Biochemist: Which surface of the target does the antibody cover? The target is the exonuclease ISG20L2 (UniProt Q9H9L3), and the binder is an Fv.

Target sequence: PRKMVAIDCEMVGTGPKGHVSSLARCSIVNYNGDVLYDEYILPPCHIVDYRTRWSGIRKQHMVNATPFKIARGQILKILTGKIVVGHAIHNDFKALQYFHPKSLTRDTSHIPPLNRKADCPENATMSLKHLTKKLLNRDIQVGKSGHSSVEDAQATMELYKLVEVEWEEHLARNPP

Starting Fv: VH: QVQLVQSGAEVKKPGASVKVSCKASGYTFTSYYMHWVRQAPGQGLEWVGWINPYSGDTFYAQKFRGRVTMTRDTSISTAYMELSRLRSDDTAVYYCARSGTYYYDSGPRFDPWGRGTLVTVSS VL: QAVLTQPPSVSGAPGQRVTISCTGSSSDIGLGYDVHWYQQLPGTAPKLLIYDNSNRPSGVPDRFSGSKSGTSASLAITGLQAEDEADYYCQSYDTSLEGWVFGGGTQLTVL

In silico complex, binder last:
Amino acid sequence: PRKMVAIDCEMVGTGPKGHVSSLARCSIVNYNGDVLYDEYILPPCHIVDYRTRWSGIRKQHMVNATPFKIARGQILKILTGKIVVGHAIHNDFKALQYFHPKSLTRDTSHIPPLNRKADCPENATMSLKHLTKKLLNRDIQVGKSGHSSVEDAQATMELYKLVEVEWEEHLARNPP
Amino acid sequence: QVQLVQSGAEVKKPGASVKVSCKASGYTFTSYYMHWVRQAPGQGLEWVGWINPYSGDTFYAQKFRGRVTMTRDTSISTAYMELSRLRSDDTAVYYCARSGTYYYDSGPRFDPWGRGTLVTVSS
Amino acid sequence: QAVLTQPPSVSGAPGQRVTISCTGSSSDIGLGYDVHWYQQLPGTAPKLLIYDNSNRPSGVPDRFSGSKSGTSASLAITGLQAEDEADYYCQSYDTSLEGWVFGGGTQLTVL
């Protein structure tokens, strides 16, 4: 049995007009929701848009943030060989410039049984906030100060646990 | 139809640089990674690196870091690979190849490939 | 040398079955990364033959099949034909190298 972790990242805008999403915070929790990693990360290029309303990232967070290359190495050591759970996790892996095996990846934005439990169409892409409210009776991402990647990673793990047995059996019969 | 058209053969002396181009057509250039793979005469395939045409981000195999630069011009859907301080063992056919960006949907398979650009490095 | 190990050559008579192995390690295939296969006919660029271990792109005959188990993958060719004479490469991703890796290639000869 492989160990399972959940990840959530916050991005800032870099590149022309701030349209490139670059990693500025990453949180990883274990199966029980304990925090294994939570760091602010300094992108290797100039930050054009902190996106603070969504990211929670402010200029002061970057002053002592871990440089991207170092943070990436630390994060990848945690993820390697584990089942990694995330929400729209493609964006997290893209920001990390990292390829995780499909067979070890779980994306709560693309699990039909989870949508079914939430009374949502099986193929709809539902927000983490929506699924968490519907299925866990919790409000996350509250207020104007931005998202908490720790809170979001913990919610993601709890959501996956609701369908874990069914979905793991499905993936065993239908390898990705 | 999806197509990758590469620039013509190059002959270079040791110490020089070469820049190979790869023009994409038949798909949205910025939605897929572009890879470069080389093949020395009579030898196997060796991955050089990738570029994300949307962001301009690159990643190079360790062997080539410091000597390779990958760029693109999105206005003409063209990717470039420049290799500097050429040596005779850089003589190879250099291929561009496209891959998807979704790690869990399609994986990083290479399809299609360009026809290759022969770079000959000789004194 | 090559991260993924393939036999340098295999051969078979027309109509027969051949298999080509691709052995990796715990940092690539063994970690769960997919294996892709490419066919390279003499004088041409590689062409995708099998992706995600066992899927065939449109236009590839069903006599080509792939599988993966543990740290190894296998390409099987049944009903061998003269035009199958080519070099075959497996490919995967390796986390310790942080890059795409190819096997050393297998030259298939049709007798």

Structural biologist: The surface in question is a patch of helices and loops mixing aromatic, polar and basic side chains. Every structure and outcome here is computed, not measured. H: and L: mark the binder's heavy and light chains, and residues without a prefix are the target's. Numbering is sequential along each chain.

Biochemist: What does L:L31M/L:T95S do?

Structural biologist: These positions lie in CDR-L1 and CDR-L3, with unknown contacts because the starting Fv cannot be placed reliably. Predicted binding stays just as poor. The variant has no dependable placement either, so the start remains our baseline, the best design so far.

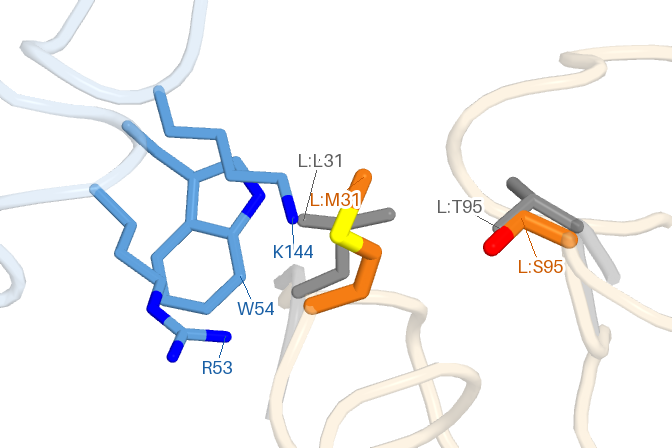
L:L31M/L:T95S with target R53, W54 and K144, the old binder overlaid on the new pose; old side chains are gray, new ones orange and target residues blue. The close-ups each come from a single predicted structure, whose polar contacts are dashed; a bond that most other predictions lack is treated as absent in the text.

Biochemist: And H:S55T/L:W100F?

Structural biologist: The old residues, in CDR-H2 and CDR-L3, again have no assignable contacts. This variant is far more likely to bind, by the model, and becomes the baseline. It settles into a defined pose, with L:F100 against F99 and H:T55 grazing V20. Aromatic packing may contribute, but neither mutation is tested alone.

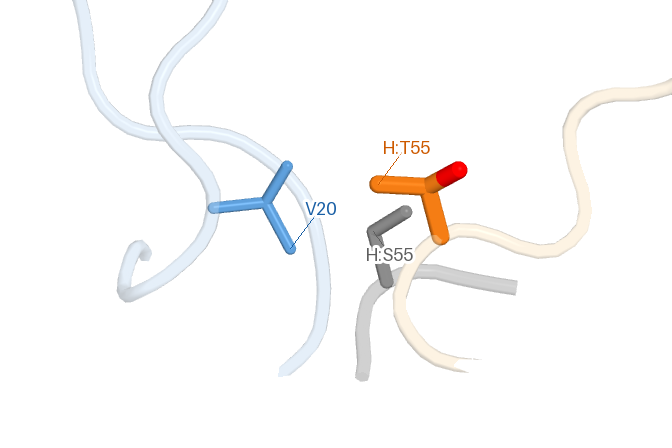
H:S55T with target V20.

Biochemist: What about L:D34N/L:T95S/L:F100W?

Structural biologist: L:D34 in CDR-L1 forms a salt bridge with K102, L:T95 brushes T80, and L:F100 rests on F99. Predicted binding is far weaker, so the baseline stands. No reliable pose remains. Removing the charge facing K102 or enlarging the ring beside F99 could be responsible in this setting.

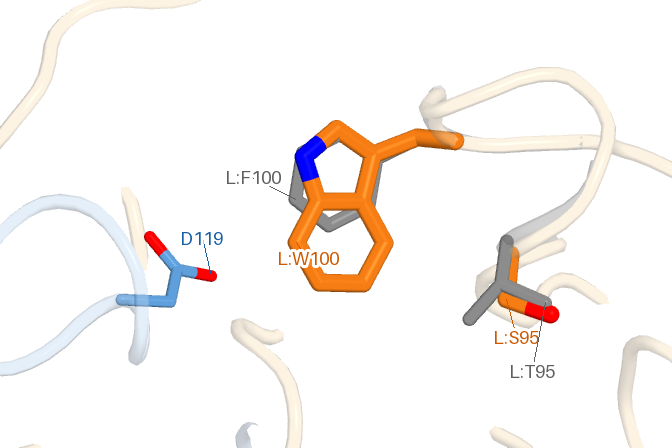
L:F100W/L:T95S with target D119, the old binder overlaid on the new pose.

Biochemist: How does H:T58E/L:T95S fare?

Structural biologist: H:T58 in CDR-H2 has no lasting contact, and L:T95 just reaches T80. The pair is expected to hurt, though with some doubt, and is dropped. The glutamate finds no partner and the serine still grazes T80, so the contacts offer no explanation.

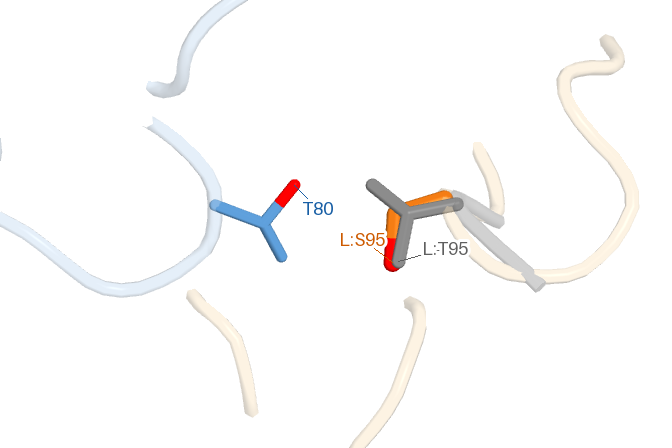
L:T95S with target T80.

Biochemist: What happens with H:D57N/H:F59Y/H:Y104T/L:G32N/L:E98W?

Structural biologist: In CDR-H2, H:D57 hydrogen-bonds to Q97 and H:F59 brushes R72. H:Y104 in CDR-H3 lies against H90, L:G32 in CDR-L1 skims P101 and S103, and L:E98 in CDR-L3 forms a salt bridge with R72. The modelled interaction is about the same, and the baseline stays.

H:N57 now meets P44, L:N32 hydrogen-bonds to S103, and L:W98 leans on target L76. H:Y33 gains Q97 and H:Y54 bonds to the G15 backbone. However, H:Y59 and H:T104 hold nothing steadily, and L:F100 leaves F99. The gains and losses may cancel.

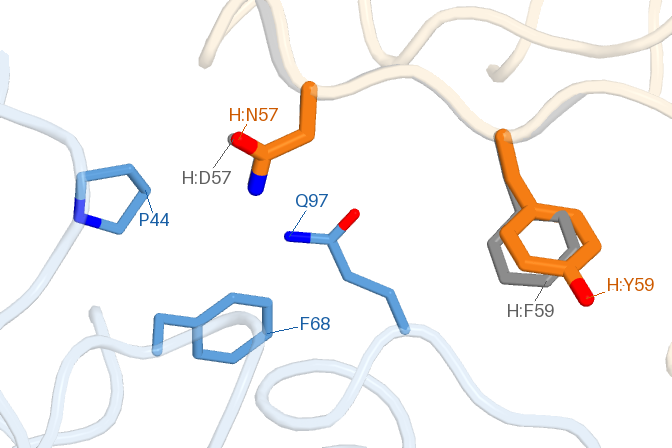
H:D57N/H:F59Y with target P44, F68 and Q97, the old binder overlaid on the new pose.

Biochemist: And H:D57F/H:T58E/H:S106K/L:T95S/L:F100W?

Structural biologist: Beforehand, H:D57 bonds to Q97, L:T95 grazes T80 and L:F100 sits on F99. H:T58 and CDR-H3's H:S106 have no stable partners. This is expected to be a far stronger binder, and all five mutations enter the baseline.

H:F57 nestles against F68, K69 and R72. H:E58 just reaches K69, L:S95 still grazes T80, and H:K106 and L:W100 make no lasting contact. H:Y33 shifts from F99 to Q97, and H:Y102 loses F93. A phenyl ring plausibly suits F68 and the aliphatic stems of lysine and arginine, though its contribution is not isolated. Phenylalanine at L:100 is evidently dispensable here.

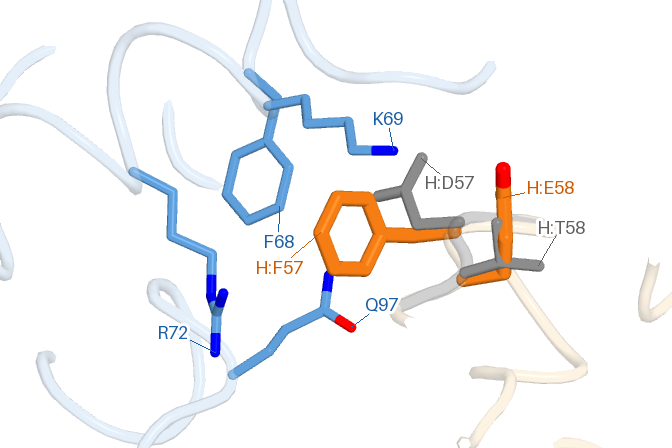
H:D57F/H:T58E with target F68, K69, R72 and Q97, the old binder overlaid on the new pose.

Biochemist: What comes of H:S31A/H:K106S/L:D52E?

Structural biologist: H:S31 in CDR-H1 and H:K106 have no steady partner, while L:D52 in CDR-L2 pairs with K102. Predicted binding is essentially unchanged, so none is kept. The glutamate preserves the salt bridge and the other two remain unengaged, which probably explains the tolerance.

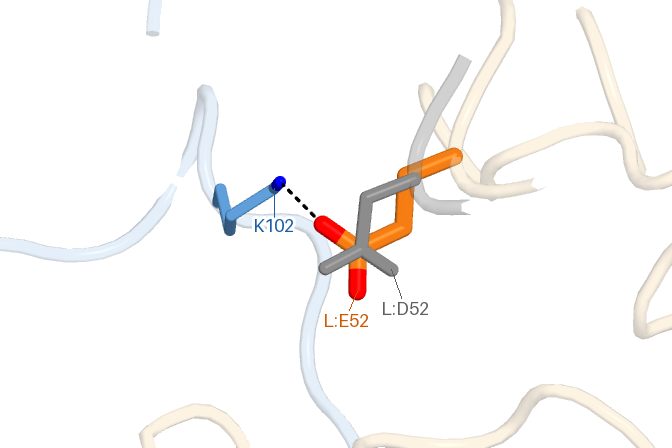
L:D52E with target K102.

Biochemist: How about H:Y33F/H:K106Q?

Structural biologist: H:Y33 in CDR-H1 rests on Q97, and H:K106 is unengaged. The variant is about as likely to bind, by the model, and the baseline holds. H:F33 keeps the Q97 contact, H:Q106 finds none, and H:Y102 gains a hydrogen bond to N91. The hydroxyl at H:33 therefore seems unnecessary.

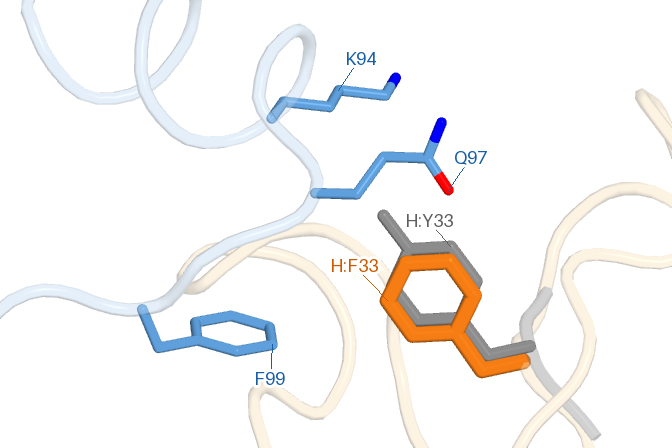
H:Y33F with target K94, Q97 and F99.

Biochemist: What does H:F59W/L:D52E do?

Structural biologist: H:F59 lightly touches R72, and L:D52 has its salt bridge to K102. The modelled interaction gets much weaker, and the pair is discarded. Both contacts survive, but H:Y103 and H:Y104 come off H90, and H:Y33 trades Q97 for F99. H:Y54 gains a bond to the backbone of target H19, and H:E58 a salt bridge with K69. The bulkier pair may shift the Fv, costing CDR-H3 more than those additions repay.

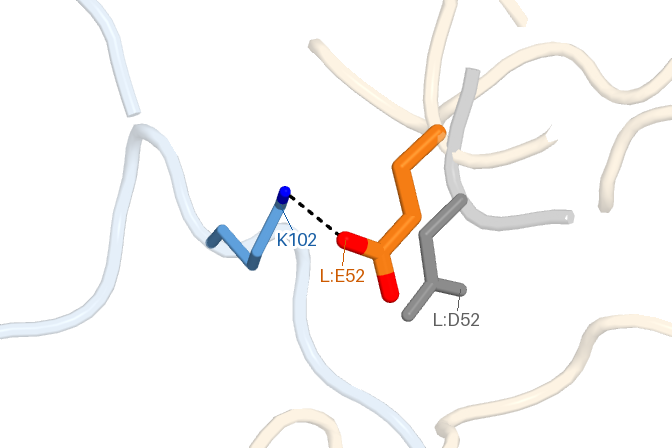
L:D52E with target K102.

Biochemist: And H:P108F/L:Y33M?

Structural biologist: H:P108 in CDR-H3 lies against F99. L:Y33 in CDR-L1 hydrogen-bonds to Y98 and covers P101. The variant is far less likely to bind, by the model, and is not adopted. It can no longer be placed with confidence. Methionine lacks the tyrosine's ring and hydroxyl, while phenylalanine adds bulk and removes proline's backbone restraint, so either could be the cause.

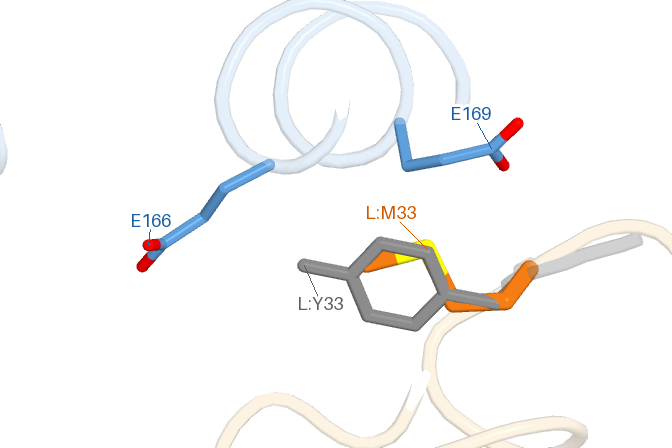
L:Y33M with target E166 and E169, the old binder overlaid on the new pose.

Biochemist: What about H:S31D/L:D34E?

Structural biologist: H:S31 has no persistent contact, and L:D34 forms a salt bridge with K102. The pair is expected to help slightly, and both join the baseline. L:E34 lies along P101 and K102, with a hydrogen bond to the K102 backbone replacing the salt bridge. H:D31 stays unengaged, and H:Y102 gains a bond to N91. Glutamate's extra reach may fit this loop better, although the two effects are not separated.

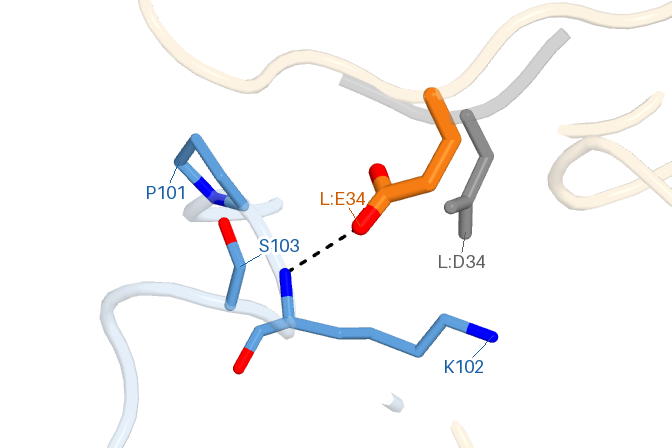
L:D34E with target P101, K102 and S103.

Biochemist: How does H:F59W/H:K106S/L:D52E compare?

Structural biologist: In this baseline H:F59 leans on K69, H:K106 has no partner, and L:D52 both packs and pairs with K102. Predicted binding hardly moves, so nothing is carried forward. H:W59 keeps K69, L:E52 keeps the salt bridge, and H:S106 is unengaged. H:Y102 swaps N91 for F93, H:Y33 gains F99, and H:Y103 leaves H90.

Unlike with H:F59W/L:D52E earlier, H:Y104 stays on H90, which may soften the effect. The baseline and H:106 both differ, however, so the reason is uncertain.

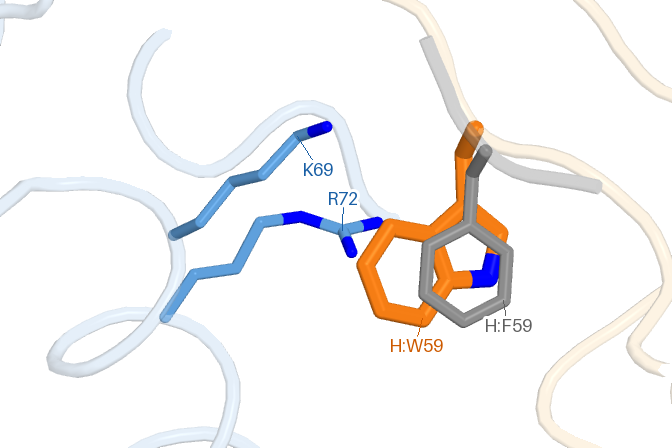
H:F59W with target K69 and R72.

Biochemist: What does H:Y102W do alone?

Structural biologist: H:Y102 in CDR-H3 contacts H90, N91 and K94, with a hydrogen bond to N91. The modelled interaction stays level, and tyrosine is retained. Tryptophan spreads over H90, F93, K94 and F99 but gives up N91. H:Y33 gains F99, H:F57 gains Q97, and H:Y104 hydrogen-bonds to H90 as H:Y103 leaves it. Broader packing seems to offset the losses.

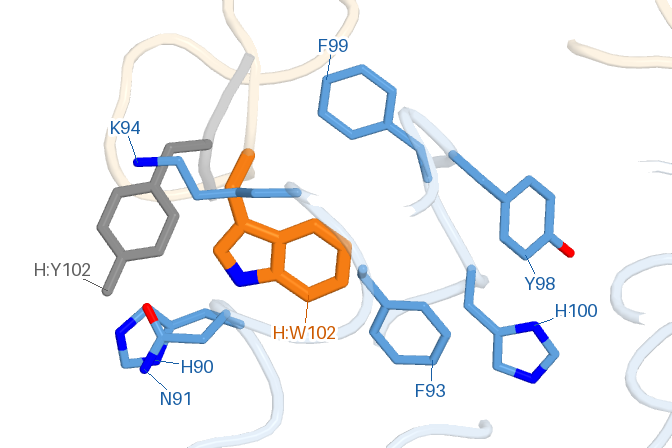
H:Y102W with target H90, N91, F93, K94 and F99.

Biochemist: And H:W50Q/H:T101N?

Structural biologist: H:W50 in CDR-H2 presses on Q97, while H:T101 in CDR-H3 skims K94 and F99. This is expected to be a much weaker binder, so the baseline stands. The pose becomes unreliable. Losing the broad indole may leave Q97 unsupported, though the asparagine could also disturb CDR-H3.

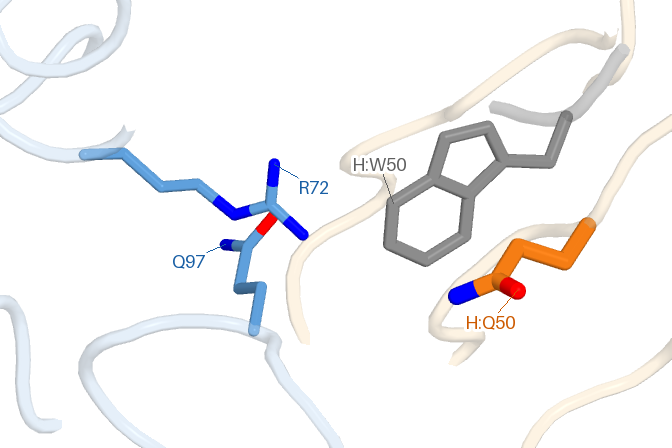
H:W50Q with target R72 and Q97.

Biochemist: Which design is best overall?

Structural biologist: The one carrying H:S31D/H:S55T/H:D57F/H:T58E/H:S106K/L:D34E/L:T95S. Its predicted binding is far stronger than the starting Fv's, with a confidently modelled interface.

Final Fv: VH: QVQLVQSGAEVKKPGASVKVSCKASGYTFTDYYMHWVRQAPGQGLEWVGWINPYTGFEFYAQKFRGRVTMTRDTSISTAYMELSRLRSDDTAVYYCARSGTYYYDKGPRFDPWGRGTLVTVSS VL: QAVLTQPPSVSGAPGQRVTISCTGSSSDIGLGYEVHWYQQLPGTAPKLLIYDNSNRPSGVPDRFSGSKSGTSASLAITGLQAEDEADYYCQSYDSSLEGWVFGGGTQLTVL

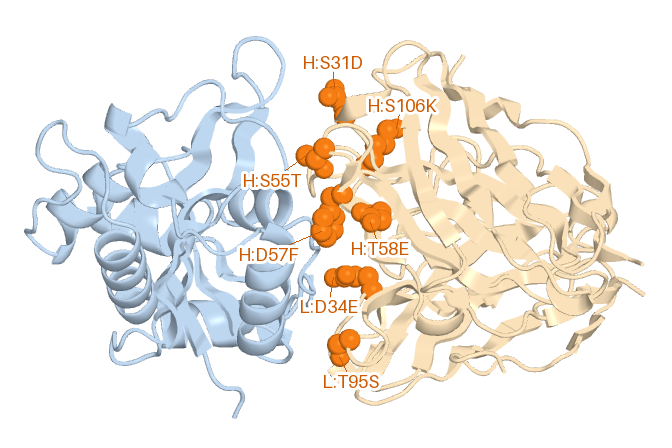
The final complex, with the target pale blue, the binder pale orange and side chains that differ from the start as orange spheres.

Biochemist: So what does this target want from a binder?

Structural biologist: The predictions favor a largely aromatic heavy-chain face. That means H:F57 against F68, K69 and R72, H:F59 on K69, and H:Y54 over G15, P16 and V20. H:Y33 and H:W50 meet Q97, with H:N52 supplying a hydrogen bond. H:Y102, H:Y103 and H:Y104 gather around H90, and compact H:P108 sits on F99. Phenylalanine at H:33 and tryptophan at H:102 are tolerated, and H:31 and H:106 appear permissive.

On the light chain, they favor tyrosine at L:33 for Y98 and P101, and acidic residues around K102: glutamate at L:34 and aspartate at L:52.

They argue against H:W50Q/H:T101N and H:P108F/L:Y33M, and suggest caution over neutralizing L:34 or enlarging H:59 and L:52 together. Each warning comes from combined mutations, and the cost can depend on the rest of the design.